The target is a DUF3892 domain-containing protein from Bacillota.

Target sequence: MEKEQFVAVRRNSDGDLIAFKSNTGKEYDYETAKELCEQGLISNAQTFKGKGGGTYIRGIVDGDKDNNLSNLPTF

Starting antibody Fv (heavy chain H: and light chain L:, each numbered sequentially): VH: EVQLVQSGAEVKKPGESLKISCKGSGYIAINSEIAWVRQMPGKGLEWMGMIGPSDGIIRYSPSFQGQVTISADKSITTAYLQWSSLKASDTAMYYCARTRNDFDDVLAYWGQGTLVTVSS VL: DIVMTQTPLSSPVTLGQPASISCRSSQSLLDEDGDNELSWLQQRPGQPPRLLIYKASERFSGVPDRFSGSGAGTDFTLKISRVEAEDVGVYYCMQSNQALRTFGGGTKVEIK

This is the structural model for those sequences.
Amino acid sequence: MEKEQFVAVRRNSDGDLIAFKSNTGKEYDYETAKELCEQGLISNAQTFKGKGGGTYIRGIVDGDKDNNLSNLPTF
Amino acid sequence: EVQLVQSGAEVKKPGESLKISCKGSGYIAINSEIAWVRQMPGKGLEWMGMIGPSDGIIRYSPSFQGQVTISADKSITTAYLQWSSLKASDTAMYYCARTRNDFDDVLAYWGQGTLVTVSS
Amino acid sequence: DIVMTQTPLSSPVTLGQPASISCRSSQSLLDEDGDNELSWLQQRPGQPPRLLIYKASERFSGVPDRFSGSGAGTDFTLKISRVEAEDVGVYYCMQSNQALRTFGGGTKVEIK
Repeated sequence: MEKEQFVAVRRNSDGDLIAFKSNTGKEYDYETAKELCEQGLISNAQTFKGKGGGTYIRGIVDGDKDNNLSNLPTF
Repeated sequence: EVQLVQSGAEVKKPGESLKISCKGSGYIAINSEIAWVRQMPGKGLEWMGMIGPSDGIIRYSPSFQGQVTISADKSITTAYLQWSSLKASDTAMYYCARTRNDFDDVLAYWGQGTLVTVSS
Repeated sequence: DIVMTQTPLSSPVTLGQPASISCRSSQSLLDEDGDNELSWLQQRPGQPPRLLIYKASERFSGVPDRFSGSGAGTDFTLKISRVEAEDVGVYYCMQSNQALRTFGGGTKVEIK
């Protein structure tokens, strides 16, 4: 199965990530996007565990902060 | 404007119970951790504990373990702090604060505070 | 517990002059990703705290560039390059390198 790549994000008024758009044009809410990352189906994002124990979506680090999800355009 | 809205000020007597609330925007339960912070009159900030509503993780500072209960609604954006039996020493300002889900460890947004006064 | 120690307790400053606040932690705040998990908060009189600096040196959105953070490991500094009247308040450092978060005791900045 071919991996998808997140190409855009939607944020609420507080700046939280609430949705993702893939390179296939499909849109995913945060919980669905997190499940896809956990299954290894997203090439540019992964899950990670914060110091407080929560599980979050983060861009895959392959160098600098420029691969941060905050650098993706909004939709 | 304030991103977290807390319930109004309370005047209570020792021995009474109390539950105060902190309401955020629609995705707080799946996107962030909510912390409670005490500020006694004229004193500094004290981290009381936190809840990660989407993961259900609750953690207390040792000083507050067993003294208060932190909770949240599973399907909505409201967190609670409650006492079963208030003491005069619980008189303080109580803040809620939250992380953003792209800043997992940083208390980015703060509520306006809830003043709790406990007097005999 | 990570103990956070701030100095000075009070910093009276002439308007337009710099201010410098120190924060020292009992343990390193450098995490395994290479980030220093240290934040600076400002509490103006009668207001809730607000975030100024995160990860030791990153300015939060909307924070004026006269505020800067520096340091690593156990020693951190908040600087205000030119203190303005609206900068009066109490400044706290906070560590988030453990699930148990802790604050410094606070530093009061006031105009003399």

The structures and binding effects described here are all computed, so treat them as plausible estimates that nobody has measured.

H:Y109N is predicted to impair binding severely. In the starting design, H:Tyr109 in CDR-H3 rests against target Asp14 and hydrogen bonds to its backbone. With asparagine there, the antibody has no reliable placement on the target. The shorter side chain probably cannot supply either the reach or the broad surface of the ring.

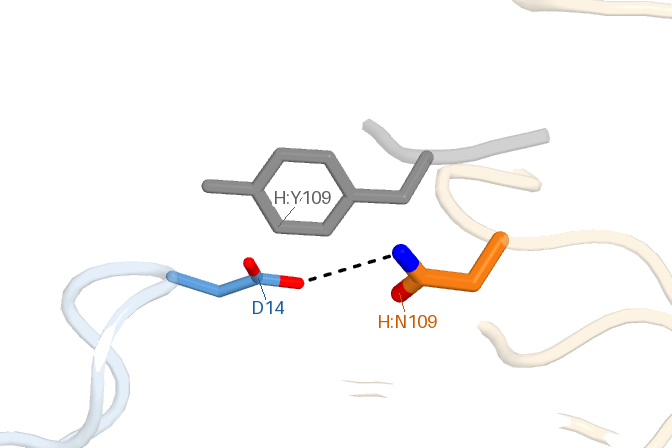
H:Y109N beside target Asp14, with the old side chain in gray, the new one in orange and the target in blue. Here and below, any dashes link polar atoms that lie close in one sampled model; only those that persist from model to model count as bonds in the text.

With H:D105A, predicted binding is essentially unchanged. H:Asp105 in CDR-H3 contacts target Lys51 through packing, a salt bridge and a hydrogen bond to the lysine's backbone, and alanine keeps none of these. However, neighboring H:Asp104 takes over both polar interactions, which may be why the loss is tolerated.

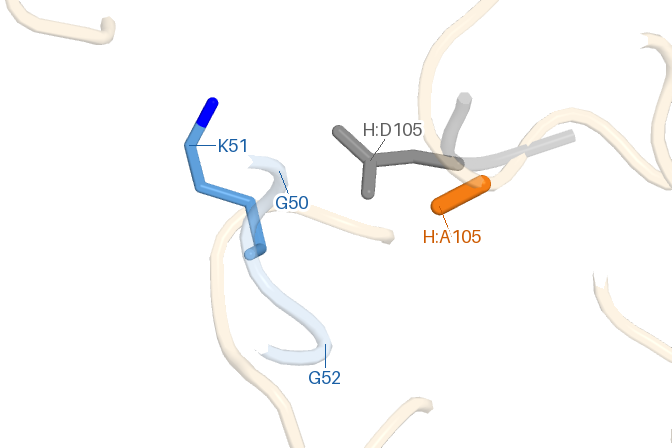
H:D105A with target Gly50, Lys51 and Gly52.

The mutation H:R98K is predicted to be neutral. At the base of CDR-H3, H:Arg98 forms salt bridges with Asp14 and Asp16 in an acidic target loop. Lysine keeps the bridge to Asp16, still lies against Asp14 and now hydrogen bonds to its backbone. Nearby contacts shuffle, but either cation seems to serve.

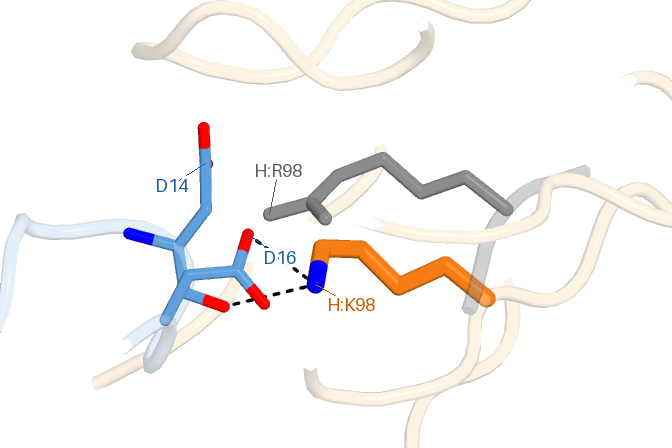
H:R98K next to target Asp14 and Asp16.

L:S96T, in CDR-L3, comes out about level with the starting design in the prediction. Serine and threonine both only graze target Lys51, so the extra methyl group seems to have little to act on. A new contact between H:Ile30 and target Glu31 makes no evident difference.

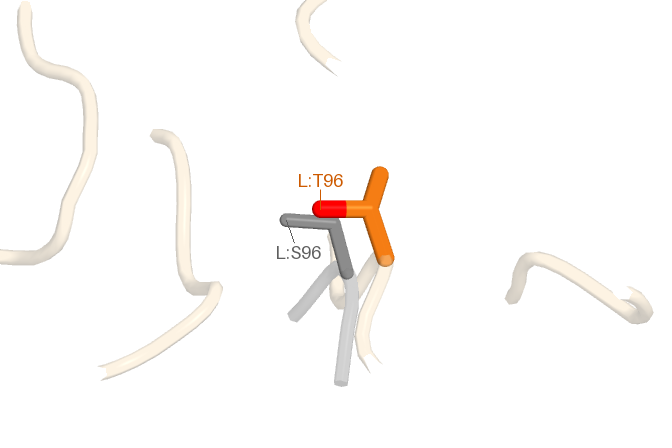
The site of L:S96T, with no target residue near enough to be shown.

Predicted affinity is lower with H:N101T. H:Asn101 in CDR-H3 nestles among target Asp16, Leu17, Tyr30 and Tyr56, with hydrogen bonds from its backbone to Asp16 and from its side chain to the Leu17 backbone. Threonine preserves these bonds, and the design even adds others, but of the packing at this position only that on Tyr30 survives. Extra hydrogen bonds apparently do not make up for the poorer fit of a shorter, branched residue.

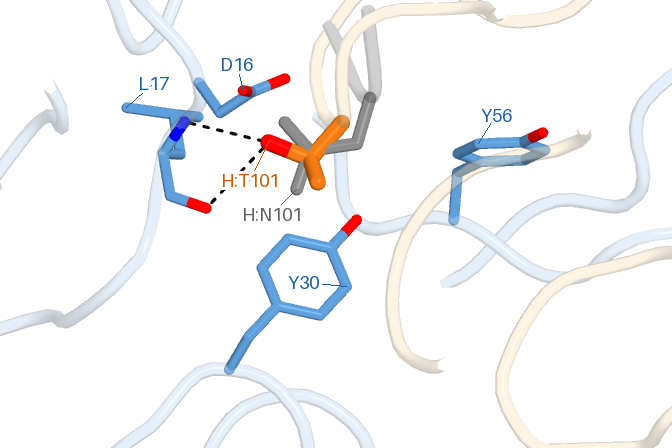
H:N101T among target Asp16, Leu17, Tyr30 and Tyr56.

In CDR-H1, H:N31M leaves predicted binding about where it was. H:Asn31 only brushes target Tyr30 and Tyr56, and methionine finds no stable partner, while H:Tyr27 slips off target Ile18. A flexible hydrophobic chain seems to offer nothing here.

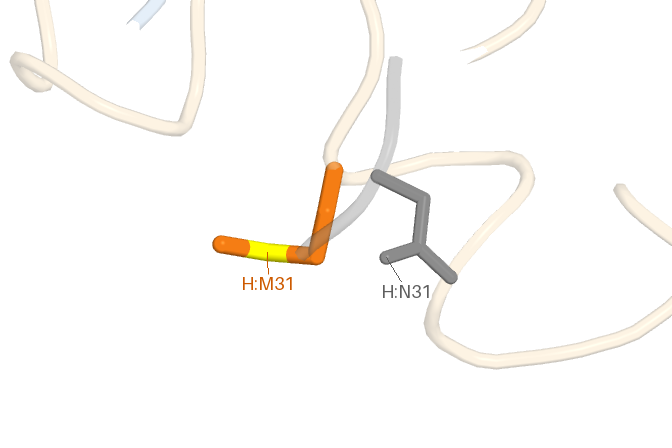
H:N31M, with the earlier binder overlaid on the new pose and no target residue close enough to draw.

H:R98Y comes out far behind in the prediction. The arginine's salt bridges to target Asp14 and Asp16 are impossible for tyrosine, and no convincing complex emerges. Since lysine is tolerated, the missing charge is a likely cause, though the ring's bulk could contribute.

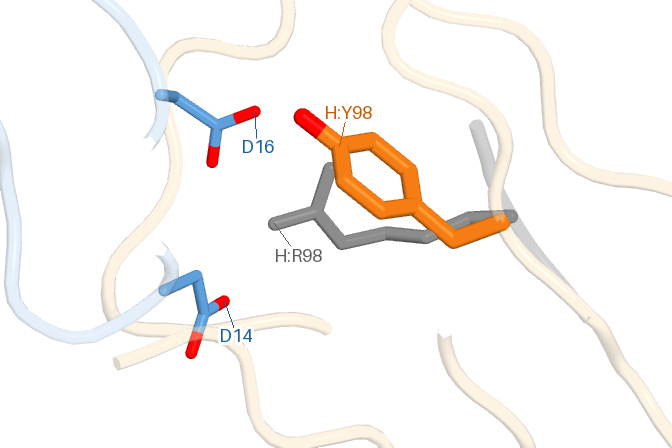
H:R98Y overlaid on the earlier design's pose, near target Asp14 and Asp16.

H:R100W is predicted to be strongly deleterious. H:Arg100 in CDR-H3 lies against target Gly15 and close to the like charge of target Arg11. Tryptophan would remove that repulsion, yet the binding mode becomes uncertain. Perhaps a rigid indole cannot fit where a flexible arginine does, but the contacts do not settle the cause.

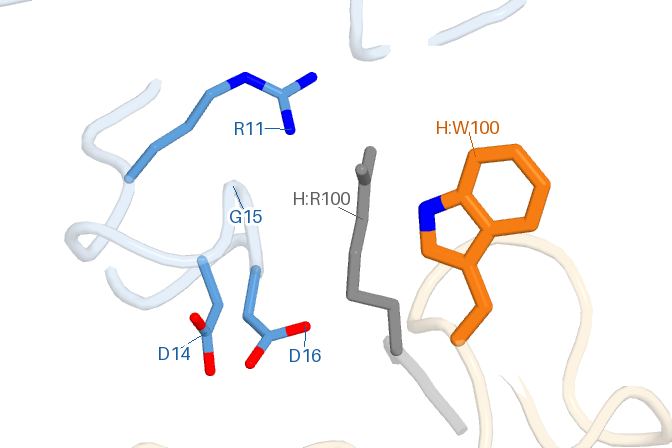
H:R100W with target Arg11, Asp14, Gly15 and Asp16.

For H:D102G, predicted binding is sharply reduced. H:Asp102 in CDR-H3 pairs with target Arg11 and touches Leu17, whereas the glycine design cannot be placed with confidence. Glycine removes the side chain behind both contacts and may also loosen the loop, so either effect could be responsible.

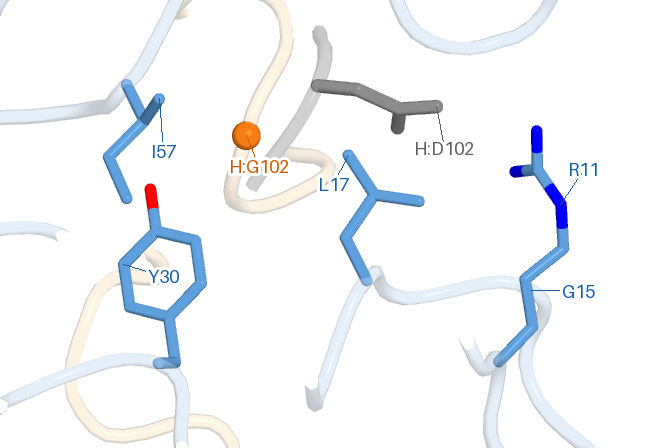
H:D102G surrounded by target Arg11, Gly15, Leu17, Tyr30 and Ile57.

Predicted affinity is much lower with H:R98N. Asparagine is polar, but it is too short and lacks the charge to replace the salt bridges to target Asp14 and Asp16, and the complex is left poorly defined. Both a small and a large neutral residue fare badly where lysine does not, which points to a need for a long, positive side chain.

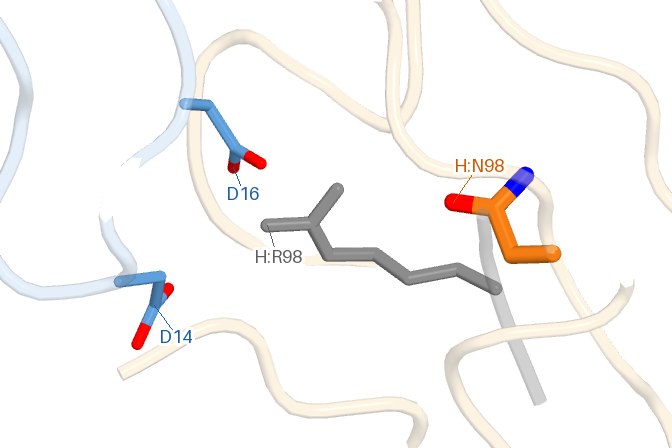
H:R98N facing target Asp14 and Asp16.

L:N97W is predicted to impair binding. This CDR-L3 position has only marginal contact with target Lys51 before and after, and the one addition elsewhere is H:Val2 touching target Asp14. The contacts do not explain the decline.

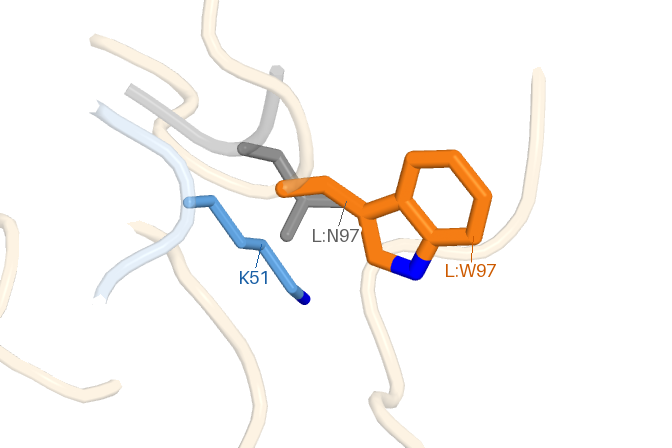
L:N97W near target Lys51.

With H:N101E, the design falls far behind in the prediction. Asparagine's hydrogen bond to the target Leu17 backbone and its snug fit against Asp16, Tyr30 and Tyr56 give way to a complex with no dependable arrangement. Glutamate is longer, cannot donate a side-chain hydrogen bond and brings a negative charge close to Asp16, any of which could explain why it fares worse than threonine. The starting sequence remains the best design so far.

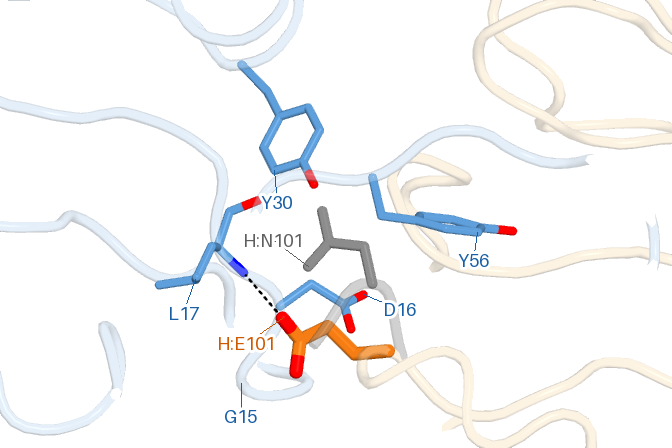
H:N101E with target Gly15, Asp16, Leu17, Tyr30 and Tyr56.

H:N31F is predicted to improve binding. Where asparagine hardly reaches the target, phenylalanine settles against Tyr30 on a target helix. In CDR-H2, H:Ser54 and H:Asp55 also gain a hydrogen bond and a salt bridge, respectively, with target Lys34, and H:Asp55 adds a hydrogen bond to target Thr55. Given the neutral result with methionine, a flat aromatic ring probably suits Tyr30 better than hydrophobicity alone. The mutation is carried forward.

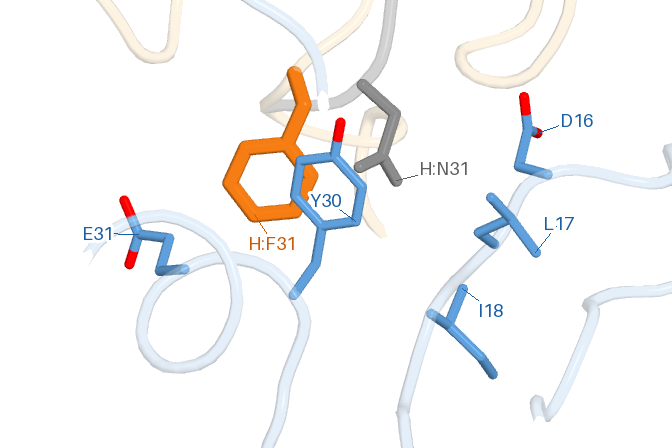
H:N31F with target Asp16, Leu17, Ile18, Tyr30 and Glu31.

Predicted affinity is much higher with H:D104P. In the best design so far, H:Asp104 in CDR-H3 only leans on target Phe48, without the salt bridge to Arg58 that it has in the starting design. Proline lies against both Phe48 and Tyr56, aromatic residues on the target's strands. Its nonpolar ring probably suits this surface better than a carboxylate does, and it may also stiffen the loop. Elsewhere, H:Pro53 reaches target Tyr56 and H:Phe31 reaches target Asp16, while H:Asp55 loses its polar contacts with target Lys34 and Thr55. The proline is kept alongside H:N31F.

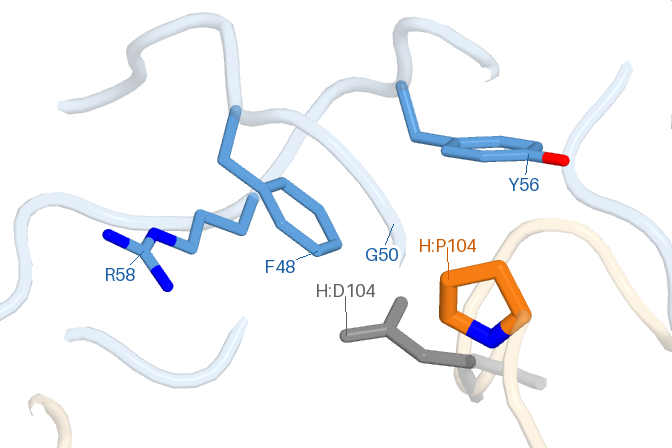
H:D104P beside target Phe48, Gly50, Tyr56 and Arg58.

H:G52V, in CDR-H2, comes out ahead in the prediction. Glycine has no lasting contact with the target, and valine only just reaches target Gly54 and Tyr56. The larger changes are elsewhere: H:Ile28 now rests on target Asp16, Ile18 and Tyr30, while H:Phe31 lets go of Asp16 and Ile18, and H:Pro53 of Tyr56. The benefit may therefore be indirect, with valine shifting how the neighboring loops sit. This mutation is also retained.

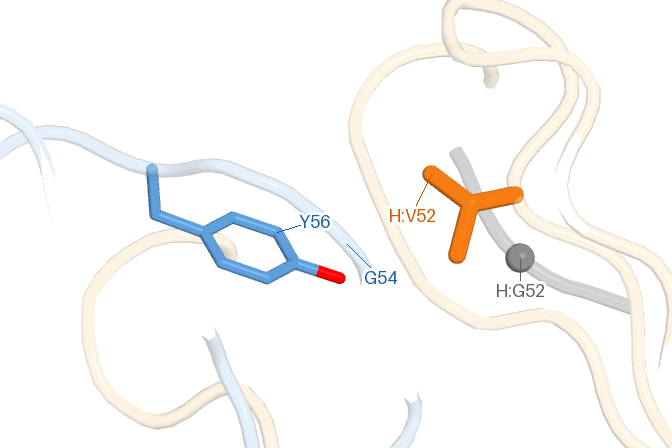
H:G52V near target Gly54 and Tyr56.

Predicted binding is about the same with H:R59K. H:Arg59 in CDR-H2 hydrogen bonds to the backbone of target Gly52, and lysine does likewise while also lying against that residue. Either long hydrogen bond donor appears adequate, and the arginine stays.

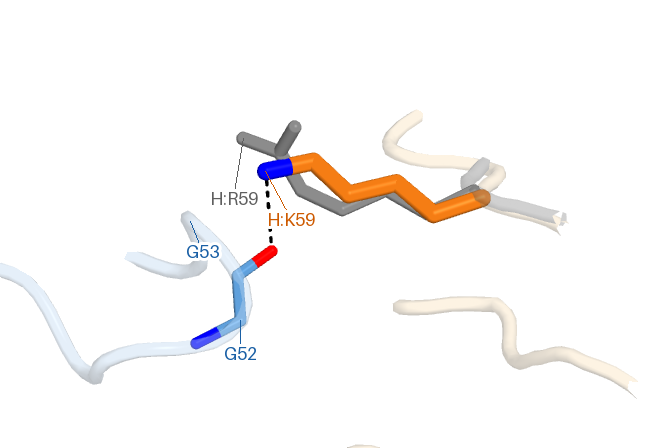
H:R59K next to target Gly52 and Gly53.

L:R101Q is predicted to be neutral. L:Arg101 in CDR-L3 merely skims target Lys51 and Gly52, and glutamine makes no consistent contact, so there is probably little to lose. H:Gln3 gains packing against target Asp14 and H:Asp105 a salt bridge with target Lys51, with no clear net effect. The mutation is not carried forward.

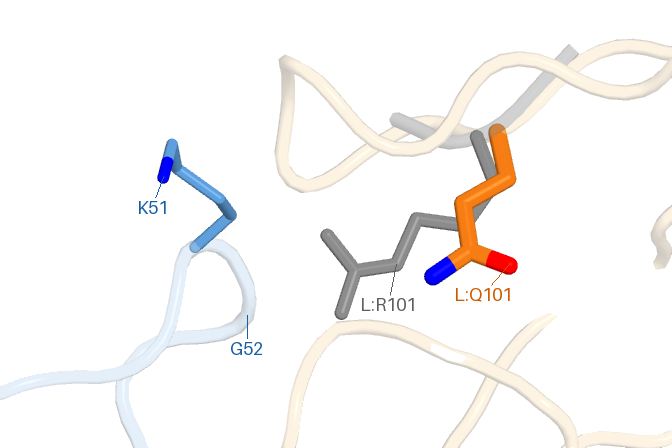
L:R101Q with target Lys51 and Gly52.

The best design overall is H:N31F + H:G52V + H:D104P, which comes out far ahead of the starting design in the prediction and has a confidently modelled interface.

Final sequence: VH: EVQLVQSGAEVKKPGESLKISCKGSGYIAIFSEIAWVRQMPGKGLEWMGMIVPSDGIIRYSPSFQGQVTISADKSITTAYLQWSSLKASDTAMYYCARTRNDFPDVLAYWGQGTLVTVSS VL: DIVMTQTPLSSPVTLGQPASISCRSSQSLLDEDGDNELSWLQQRPGQPPRLLIYKASERFSGVPDRFSGSGAGTDFTLKISRVEAEDVGVYYCMQSNQALRTFGGGTKVEIK

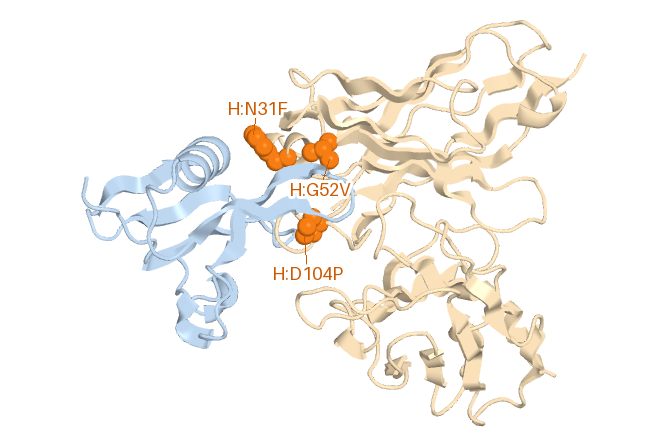
The whole final complex, with the target in pale blue, the binder in pale orange and the side chains of H:N31F + H:G52V + H:D104P as orange spheres.

For this target, the predictions favor a CDR-H3 that complements the stretch from target Arg11 to Leu17. That means arginine or lysine at H:98 facing the acidic loop, aspartate at H:102 opposite Arg11, asparagine at H:101 fitted against Leu17 and Tyr30, and tyrosine at H:109 over Asp14. Around this polar core they favor nonpolar rings on the target's aromatic residues, above all proline at H:104 on Phe48 and Tyr56, and also phenylalanine at H:31 on Tyr30. Valine at H:52 helps too, perhaps indirectly.

H:59, H:105, L:96 and L:101 each tolerate the one substitution tried, without predicted gain. The predictions argue against removing the positive charge at H:98, trimming the side chains at H:102 or H:109, putting threonine or glutamate at H:101, and placing tryptophan at H:100 or L:97.